User: My target is a DNA-binding response regulator of the OmpR family, from Mucilaginibacter: MARNILIIEDDAEILRVLETVLTFHDFEVTGLDRTDDIIGAVKAYNPDLVLTDYMLPGLNGGRICQLIKGNEDTRHIPVILISAYHEQAIALVNFGYDAFVPKPFDINRLVKTINRFLN

My starting design is a nanobody: EVQLVESGGGLVQPGRSLTLSCAASGFTVSENVMGWYRQAPGKQRELVAAIIFEDAGYADSVKGRFTISRDNAKNSIYLQMNSLRPEDTALYYCAKIEPITYGGLSLDAYIYWGQGTQVTVSS

Co-folded model of the target and the binder:
């Protein structure tokens, strides 16, 4: 059973780490360094979960989440927001993400968080 | 040097409005996460509003009544407080909220505070 994760992260070192870790845990991973059309990307890659950094060129991760959750065809897809910014402040904006993972992230916490949504 | 100077507090009757101001120096407010915290006597400080780049968010207790805004030319943020209630009585702090870094301390260690401005809502 394929478990497809779409990762949006503009830091190449962090993206490489995420791809390596998640592939080791038997996820299929697609990495993007940015997107200007998240709905198009979701339809193209058909991910089971989106993992996005907040600070991105173009659409930021909060806006990415809002677009996914605001579309009837994509709103079922879990979105995990990764950010170095204060979680309490980000939560006030109510972007609609399903989980938050702080940077720097703990690999075990990240995998556990993903598995809560994908089993 | 990071400095945050709050102003605009005062004594007002319930239902009235106040605008708090925060003048920042030593950094650019538009490039940072900024917020308003408040602390009532005997209570913990709570974040009531935040502005994160072009996005703004509010605690449930103030949503619909308070509005945070930014003036980049004056390097300042504001808190418009409408329909004030006695429970809004607190010392209000402007805050610069830093990102969490590798090996970081508690989140409070990464927040720069102003001196605060008192808001008192009483009949």
């Amino acid at each position: 059973m394929a478990r497809n994760i779409l990762i949006i992260e503009d830091d190449a070192e962090i993206l490489r780490v995420l791809e390596t870790v998640l592939t080791f845990h038997d996820f299929e991973v697609t990495g993007l360094d940015r997107t200007d059309d998240i709905i198009g990307a979701v339809k193209a890659y058909n991910p089971d979960l989106v993992l996005t950094d907040y600070m991105l060129p173009g659409l930021n991760g909060g806006r990415i989440c809002q677009l996914i959750k605001g579309n009837e065809d994509t709103r079922h897809i879990p979105v995990i927001l990764i950010s170095a910014y204060h979680e309490q402040a980000i939560a006030l904006v109510n972007f609609g993400y399903d989980a938050f993972v702080p940077k720097p992230f703990d690999i075990n916490r990240l995998v556990k968080t993903i598995n809560r949504f994908l089993n | 040097e990071v400095q945050l100077v709050e102003s605009g507090g005062g004594l007002v009757q319930p239902g009235r409005s106040l605008t708090l101001s925060c003048a920042a120096s030593g950094f650019t407010v538009s490039e940072n996460v900024m917020g308003w915290y408040r602390q009532a006597p005997g209570k913990q400080r709570e974040l009531v509003a935040a502005i994160i780049f072009e996005d703004a968010g509010y605690a449930d207790s103030v949503k619909g009544r308070f509005t945070i805004s930014r003036d980049n030319a004056k390097n300042s943020i504001y808190l418009q407080m409408n329909s004030l209630r006695p429970e809004d009585t607190a010392l209000y702090y402007c805050a610069k909220i830093e990102p969490i870094t590798y090996g970081g301390l508690s989140l409070d260690a990464y927040i720069y505070w102003g001196q605060g401005t008192q808001v008192t809502v009483s009949s």

How does it sit on the target?

Advisor: All structures and binding effects described here are computed, not measured. Numbering is sequential along each chain and follows no antibody scheme.

In the binder's CDR2 loop, Ala50, Ile52, Phe53 and Asp55 cover a largely hydrophobic patch formed by target Tyr54, Met55, Tyr85, Ala89, Ile90, Val93 and Phe95. Binder Tyr58 makes a backbone-to-backbone hydrogen bond with target Leu92, which framework Leu47 also touches, and Val33 of CDR1 rests on target Tyr85. CDR3 lies across target Ala84, Tyr85, His86 and Pro104.

User: What does P99N do in the first round?

Advisor: Binder Pro99, in CDR3, rests against target Ala84 and Tyr85. The mutation leaves predicted binding about the same, so the start remains the working design. Asparagine keeps both contacts, although binder Ile100 loses its backbone hydrogen bond to target Ala84. The proline ring itself seems dispensable.

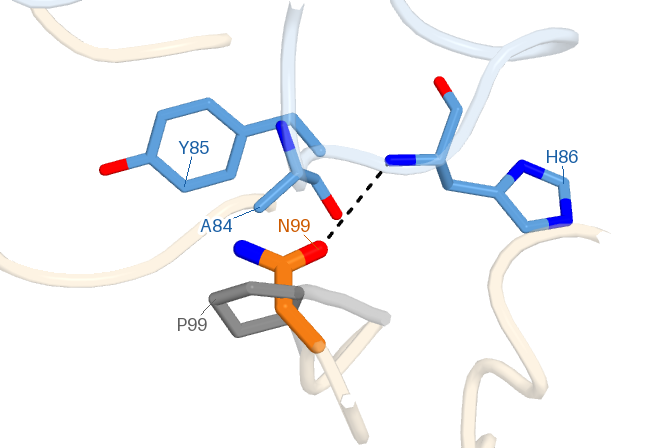
P99N beside target Ala84, Tyr85 and His86, with the old side chain gray, the new one orange and target residues blue. Here and below, any dashes link polar atoms that lie close in one sampled model; the text goes by what most predictions agree on, which may be fewer bonds.

User: What about A56I?

Advisor: Ala56, in CDR2, only grazes target Val93. The variant is a better predicted binder and becomes the working design. Isoleucine also just grazes that valine, but contacts shift elsewhere: binder Glu54 gains a hydrogen bond to target Asn60, while binder Ala50, Ile52 and Ile97 lose their packing against target Ala89, Val93 and His86, respectively. The branched side chain may act by adjusting the loop's shape.

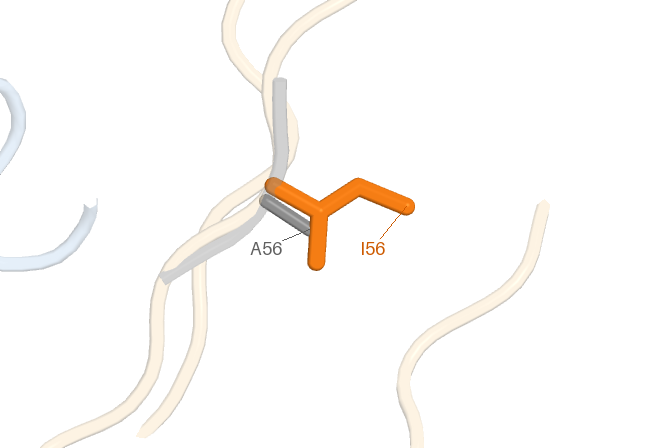
A56I, with no target residue close enough to be drawn.

User: And A59L together with P99F?

Advisor: Ala59, in CDR2, brushes target Leu92, and binder Pro99 sits on target Ala84 and Tyr85. The pair is predicted to impair binding and is dropped. Leu59 adds no contact, and Phe99 keeps only target Tyr85, though binder Ile97 and Ile100 gain packing on target His86 and Ala84, respectively. Phenylalanine may be too bulky where asparagine fits, but the two mutations' effects cannot be separated.

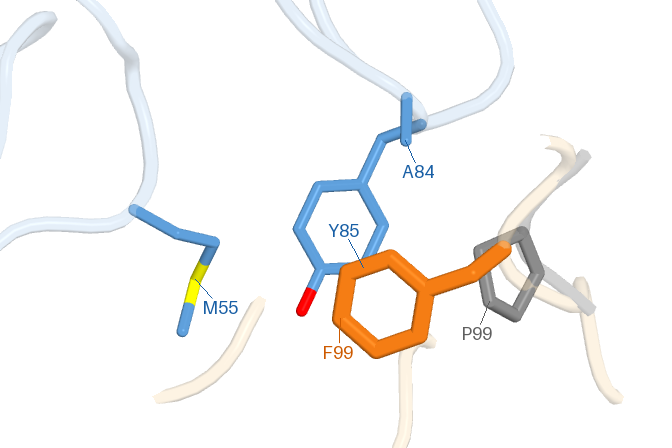
P99F with target Met55, Ala84 and Tyr85.

User: How does G103P fare?

Advisor: Gly103, in CDR3, has no lasting contact with the target. Proline here is predicted to stabilize the complex, and it joins A56I in the working design. Its ring lies against target Pro104. The gain plausibly comes from this nonpolar contact and from a stiffer loop, which has less freedom to lose on binding.

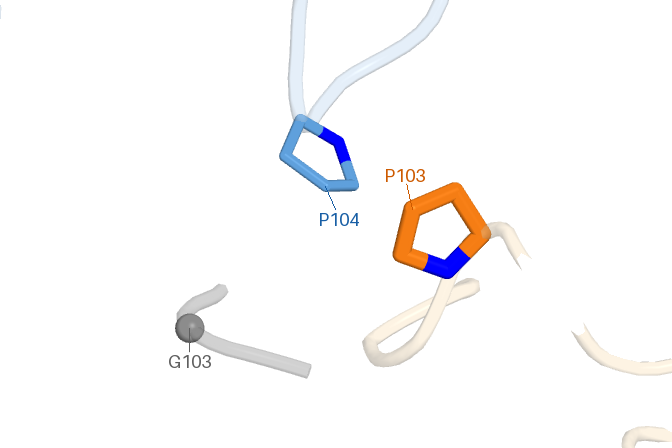
G103P near target Pro104, with the old binder laid onto the new pose.

User: What happens with D55S and Y58W?

Advisor: Both are in CDR2. In the working design, Asp55 hydrogen-bonds to target Tyr54 and Asn60 and leans on target Val93 and Phe95, while Tyr58 only skims target Leu92. The variant is a far poorer predicted binder and is set aside. Ser55 keeps the packing but neither hydrogen bond. Trp58 makes a backbone hydrogen bond with target Leu92, and binder Ile52 regains target Val93. The lost polar bonds are a likely cause, though tryptophan could contribute.

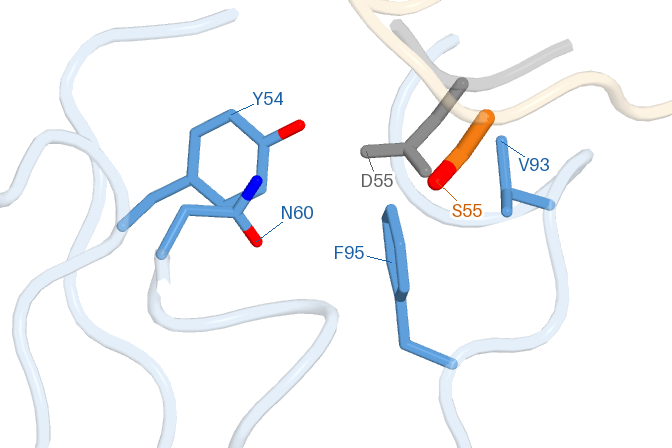
D55S among target Tyr54, Asn60, Val93 and Phe95.

User: What about A50F with I100Y?

Advisor: Ala50, in CDR2, lightly touches target Leu92. Ile100, in CDR3, shares a backbone hydrogen bond with target Ala84 and rests on target His86. Together the mutations are predicted to destabilize the complex severely, and neither is kept. The binder cannot be placed reliably, so its new contacts are unknown. Either aromatic ring might crowd the interface.

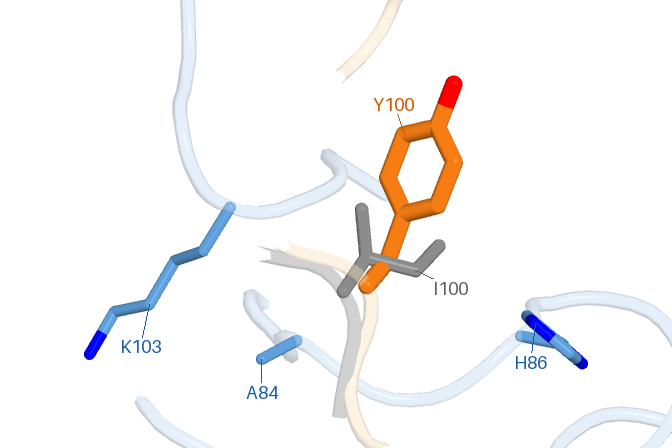
I100Y with target Ala84, His86 and Lys103.

User: What does L107S do?

Advisor: Leu107, in CDR3, lies against target His86. Predicted binding is essentially unchanged, and the working design keeps leucine. Ser107 meets the same histidine through a hydrogen bond involving the backbone, so one kind of contact may compensate for the other.

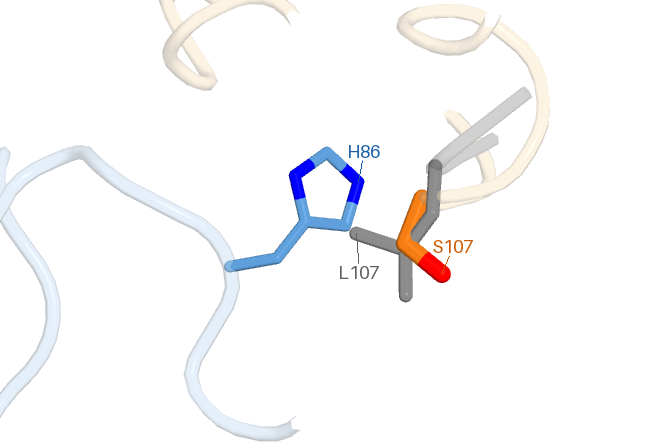
L107S beside target His86.

User: And a round pairing A50F with I56T?

Advisor: These CDR2 residues make only glancing contacts, Ala50 with target Leu92 and Ile56 with target Val93. The result is a much poorer predicted binder and is discarded. No dependable bound arrangement emerges. Both variants containing A50F behave this way, which suggests there is little room at binder position 50, although that mutation is never tested alone.

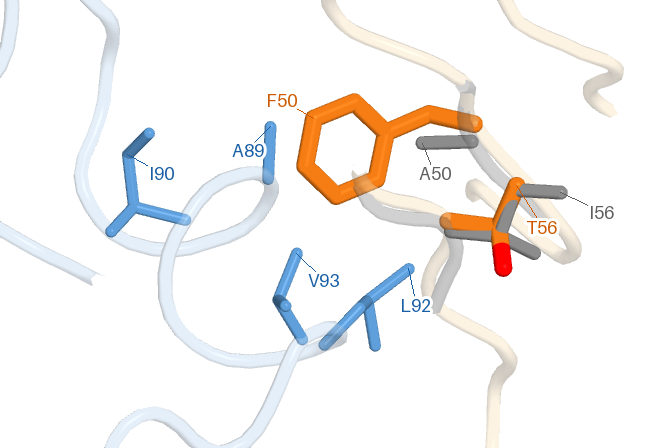
A50F and I56T with target Ala89, Ile90, Leu92 and Val93.

User: How about D55F by itself?

Advisor: Binder Asp55 has its hydrogen bonds to target Tyr54 and Asn60, plus packing against target Val93 and Phe95. Phenylalanine is predicted to impair binding, so aspartate stays. The ring touches target Arg63, Gln66, Val93 and Phe95, but both hydrogen bonds vanish, as does a backbone hydrogen bond between binder Ile52 and target Tyr54. Wider packing apparently cannot repay the lost polar bonds.

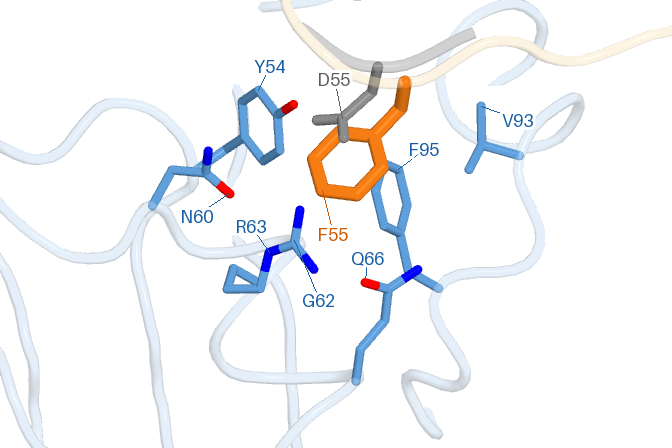
D55F among target Tyr54, Asn60, Arg63, Gln66, Val93 and Phe95.

User: What comes of Y102D with S106P?

Advisor: In the working design, neither Tyr102 nor Ser106 of CDR3 holds a steady contact with the target. The pair is predicted to improve binding, and both are carried forward. The new residues make no steady contact either, so direct contacts do not explain the gain. Loop stiffening or the added negative charge might matter, but neither mutation can be credited alone.

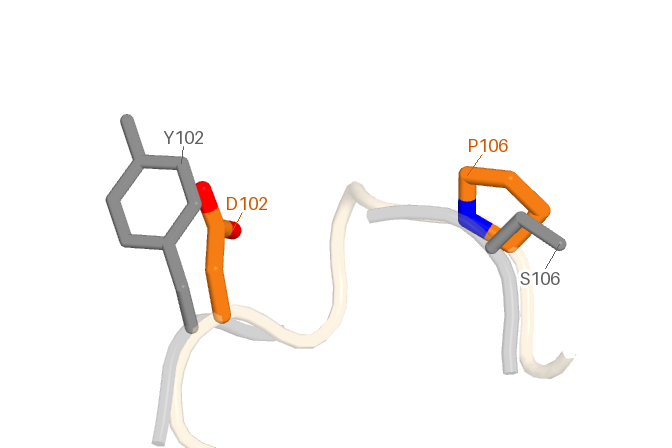
Y102D and S106P, with no target residue near enough to be drawn.

User: And G104D?

Advisor: Binder Gly104, also in CDR3, does not consistently touch the target. The mutation is neutral for predicted binding and is not adopted. Aspartate finds no lasting partner either, which probably explains the indifference.

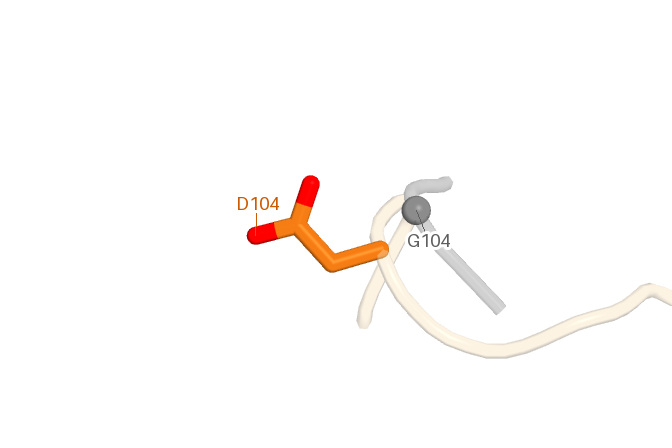
G104D, with no target residue within drawing range.

User: What does P103K do?

Advisor: Binder Pro103 sits against target Pro104. Lysine gives a poorer predicted binder, so proline remains. Lys103 still touches the same target residue, which suggests that proline's ring shape or rigidity matters beyond simply making contact.

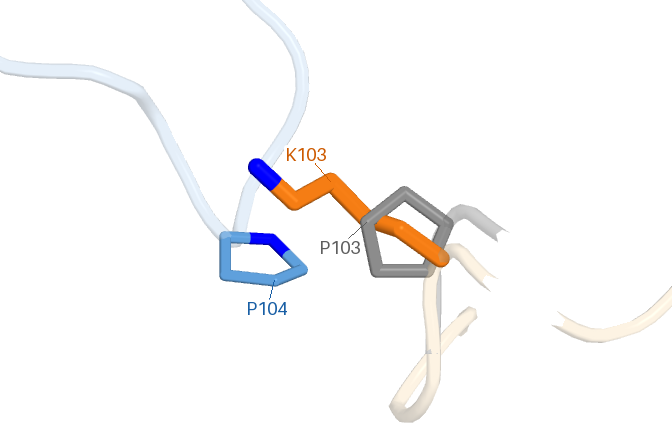
P103K beside target Pro104.

User: What about G57K?

Advisor: Gly57, in CDR2, just brushes target Leu92 and Val93. Lysine is predicted to destabilize the complex greatly and is rejected. The modelled placement is too uncertain to give contacts. There may be no room for a side chain, or the loop may need a backbone shape that favors glycine.

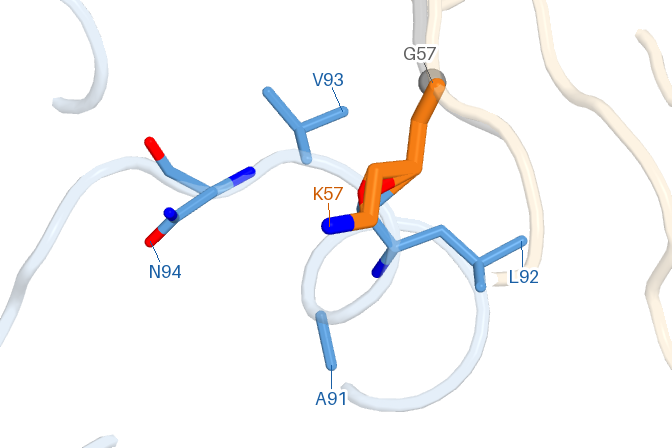
G57K with target Ala91, Leu92, Val93 and Asn94.

User: And G57T?

Advisor: This replaces the same glycine next to target Leu92 and Val93. It too is predicted to impair binding sharply, and glycine stays. Again there is no trustworthy pose. Threonine is smaller than lysine and uncharged, so length or charge alone is unlikely to be the problem.

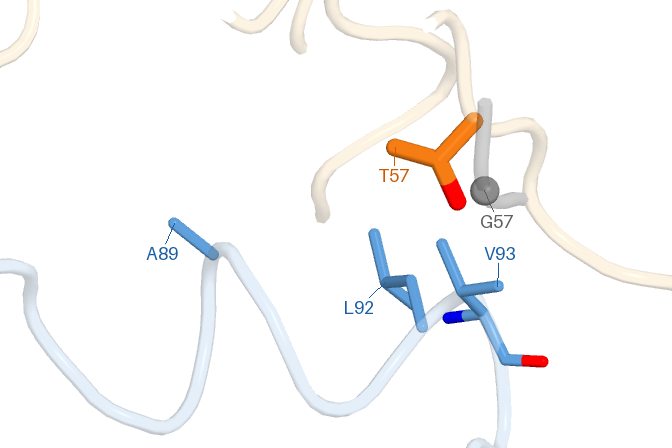
G57T with target Ala89, Leu92 and Val93.

User: How do D55K and Y58F fare together?

Advisor: In the current working design, binder Asp55 forms a salt bridge with target Arg63 on top of its hydrogen bonds and packing. Binder Tyr58 pairs its backbone with that of target Leu92. The variant is a far poorer predicted binder and is dropped. Its position on the target is unresolved. Placing a positive lysine near target Arg63 seems a likelier cause than removing tyrosine's hydroxyl, though this round does not separate them.

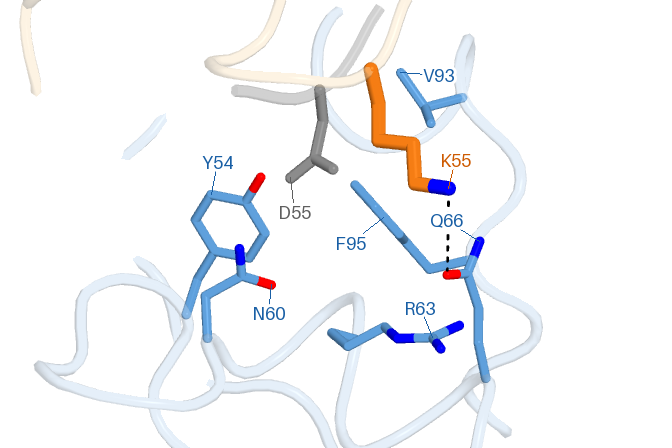
D55K among target Tyr54, Asn60, Arg63, Gln66, Val93 and Phe95.

User: What happens with F53L?

Advisor: Phe53, in CDR2, contacts target Met55 and Tyr85. Leucine is predicted to destabilize the complex and is not kept. It retains the methionine contact but loses the tyrosine, so spanning both probably takes the larger aromatic ring.

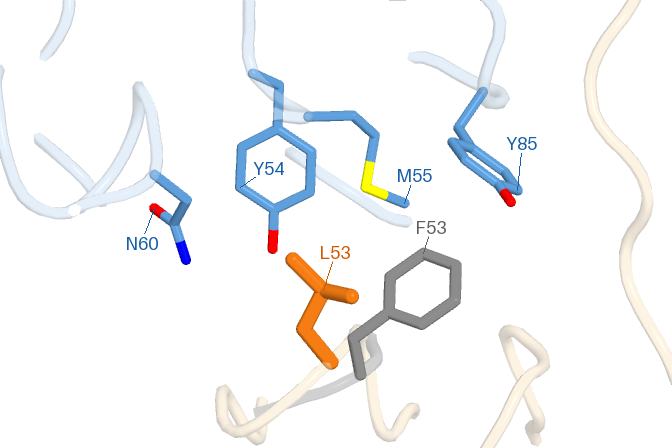
F53L with target Tyr54, Met55, Asn60 and Tyr85.

User: And G57W?

Advisor: Binder Gly57 has only its faint contact with target Leu92 and Val93. Tryptophan makes a much poorer predicted binder, leaving the working design as it is. No reliable complex emerges. With three very different side chains faring alike, the position appears to need glycine's small size or backbone freedom.

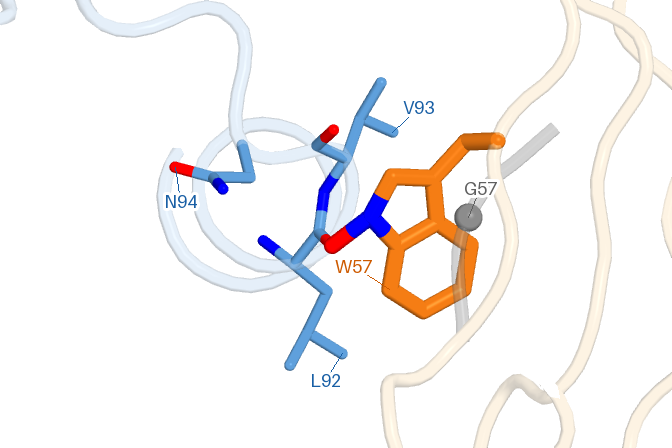
G57W with target Leu92, Val93 and Asn94.

User: Which design is best overall, and what does this target want?

Advisor: The best carries A56I, Y102D, G103P and S106P: EVQLVESGGGLVQPGRSLTLSCAASGFTVSENVMGWYRQAPGKQRELVAAIIFEDIGYADSVKGRFTISRDNAKNSIYLQMNSLRPEDTALYYCAKIEPITDPGLPLDAYIYWGQGTQVTVSS

It is a far better predicted binder than the start, and its interface is modelled with moderate confidence.

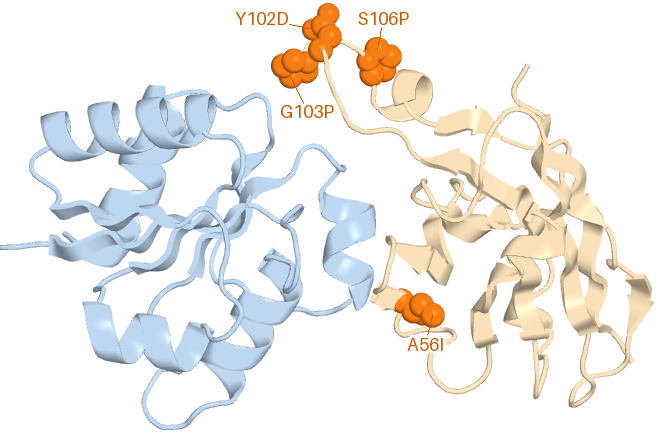
The whole final complex, with the target pale blue, the binder pale orange and side chains that differ from the start as orange spheres.

The predictions favor a CDR2 that combines hydrophobic packing with specific polar bonds. Binder Ile52 supplies an aliphatic side chain for target Tyr54, Ala89 and Ile90, and binder Phe53 an aromatic ring for target Met55 and Tyr85. Binder Asp55 offers a short acidic side chain to target Tyr54, Asn60 and Arg63, with binder Glu54 also bonding to that asparagine. Binder Val33 and Leu47 add nonpolar packing, while the backbones of binder Tyr58 and Ile100 bond to target Leu92 and Ala84, respectively.

They also favor isoleucine at binder position 56, proline at 103 against target Pro104, and the binder's Asp102 and Pro106 as a pair, all of which may help shape the loops. Binder positions 99, 104 and 107 each tolerate the polar replacement tried, without gain.

The predictions argue against replacing binder Gly57, removing or reversing the charge of Asp55, shrinking Phe53 to leucine or swapping Pro103 for a flexible residue. Less certainly, they also disfavor a bulky ring at binder position 50.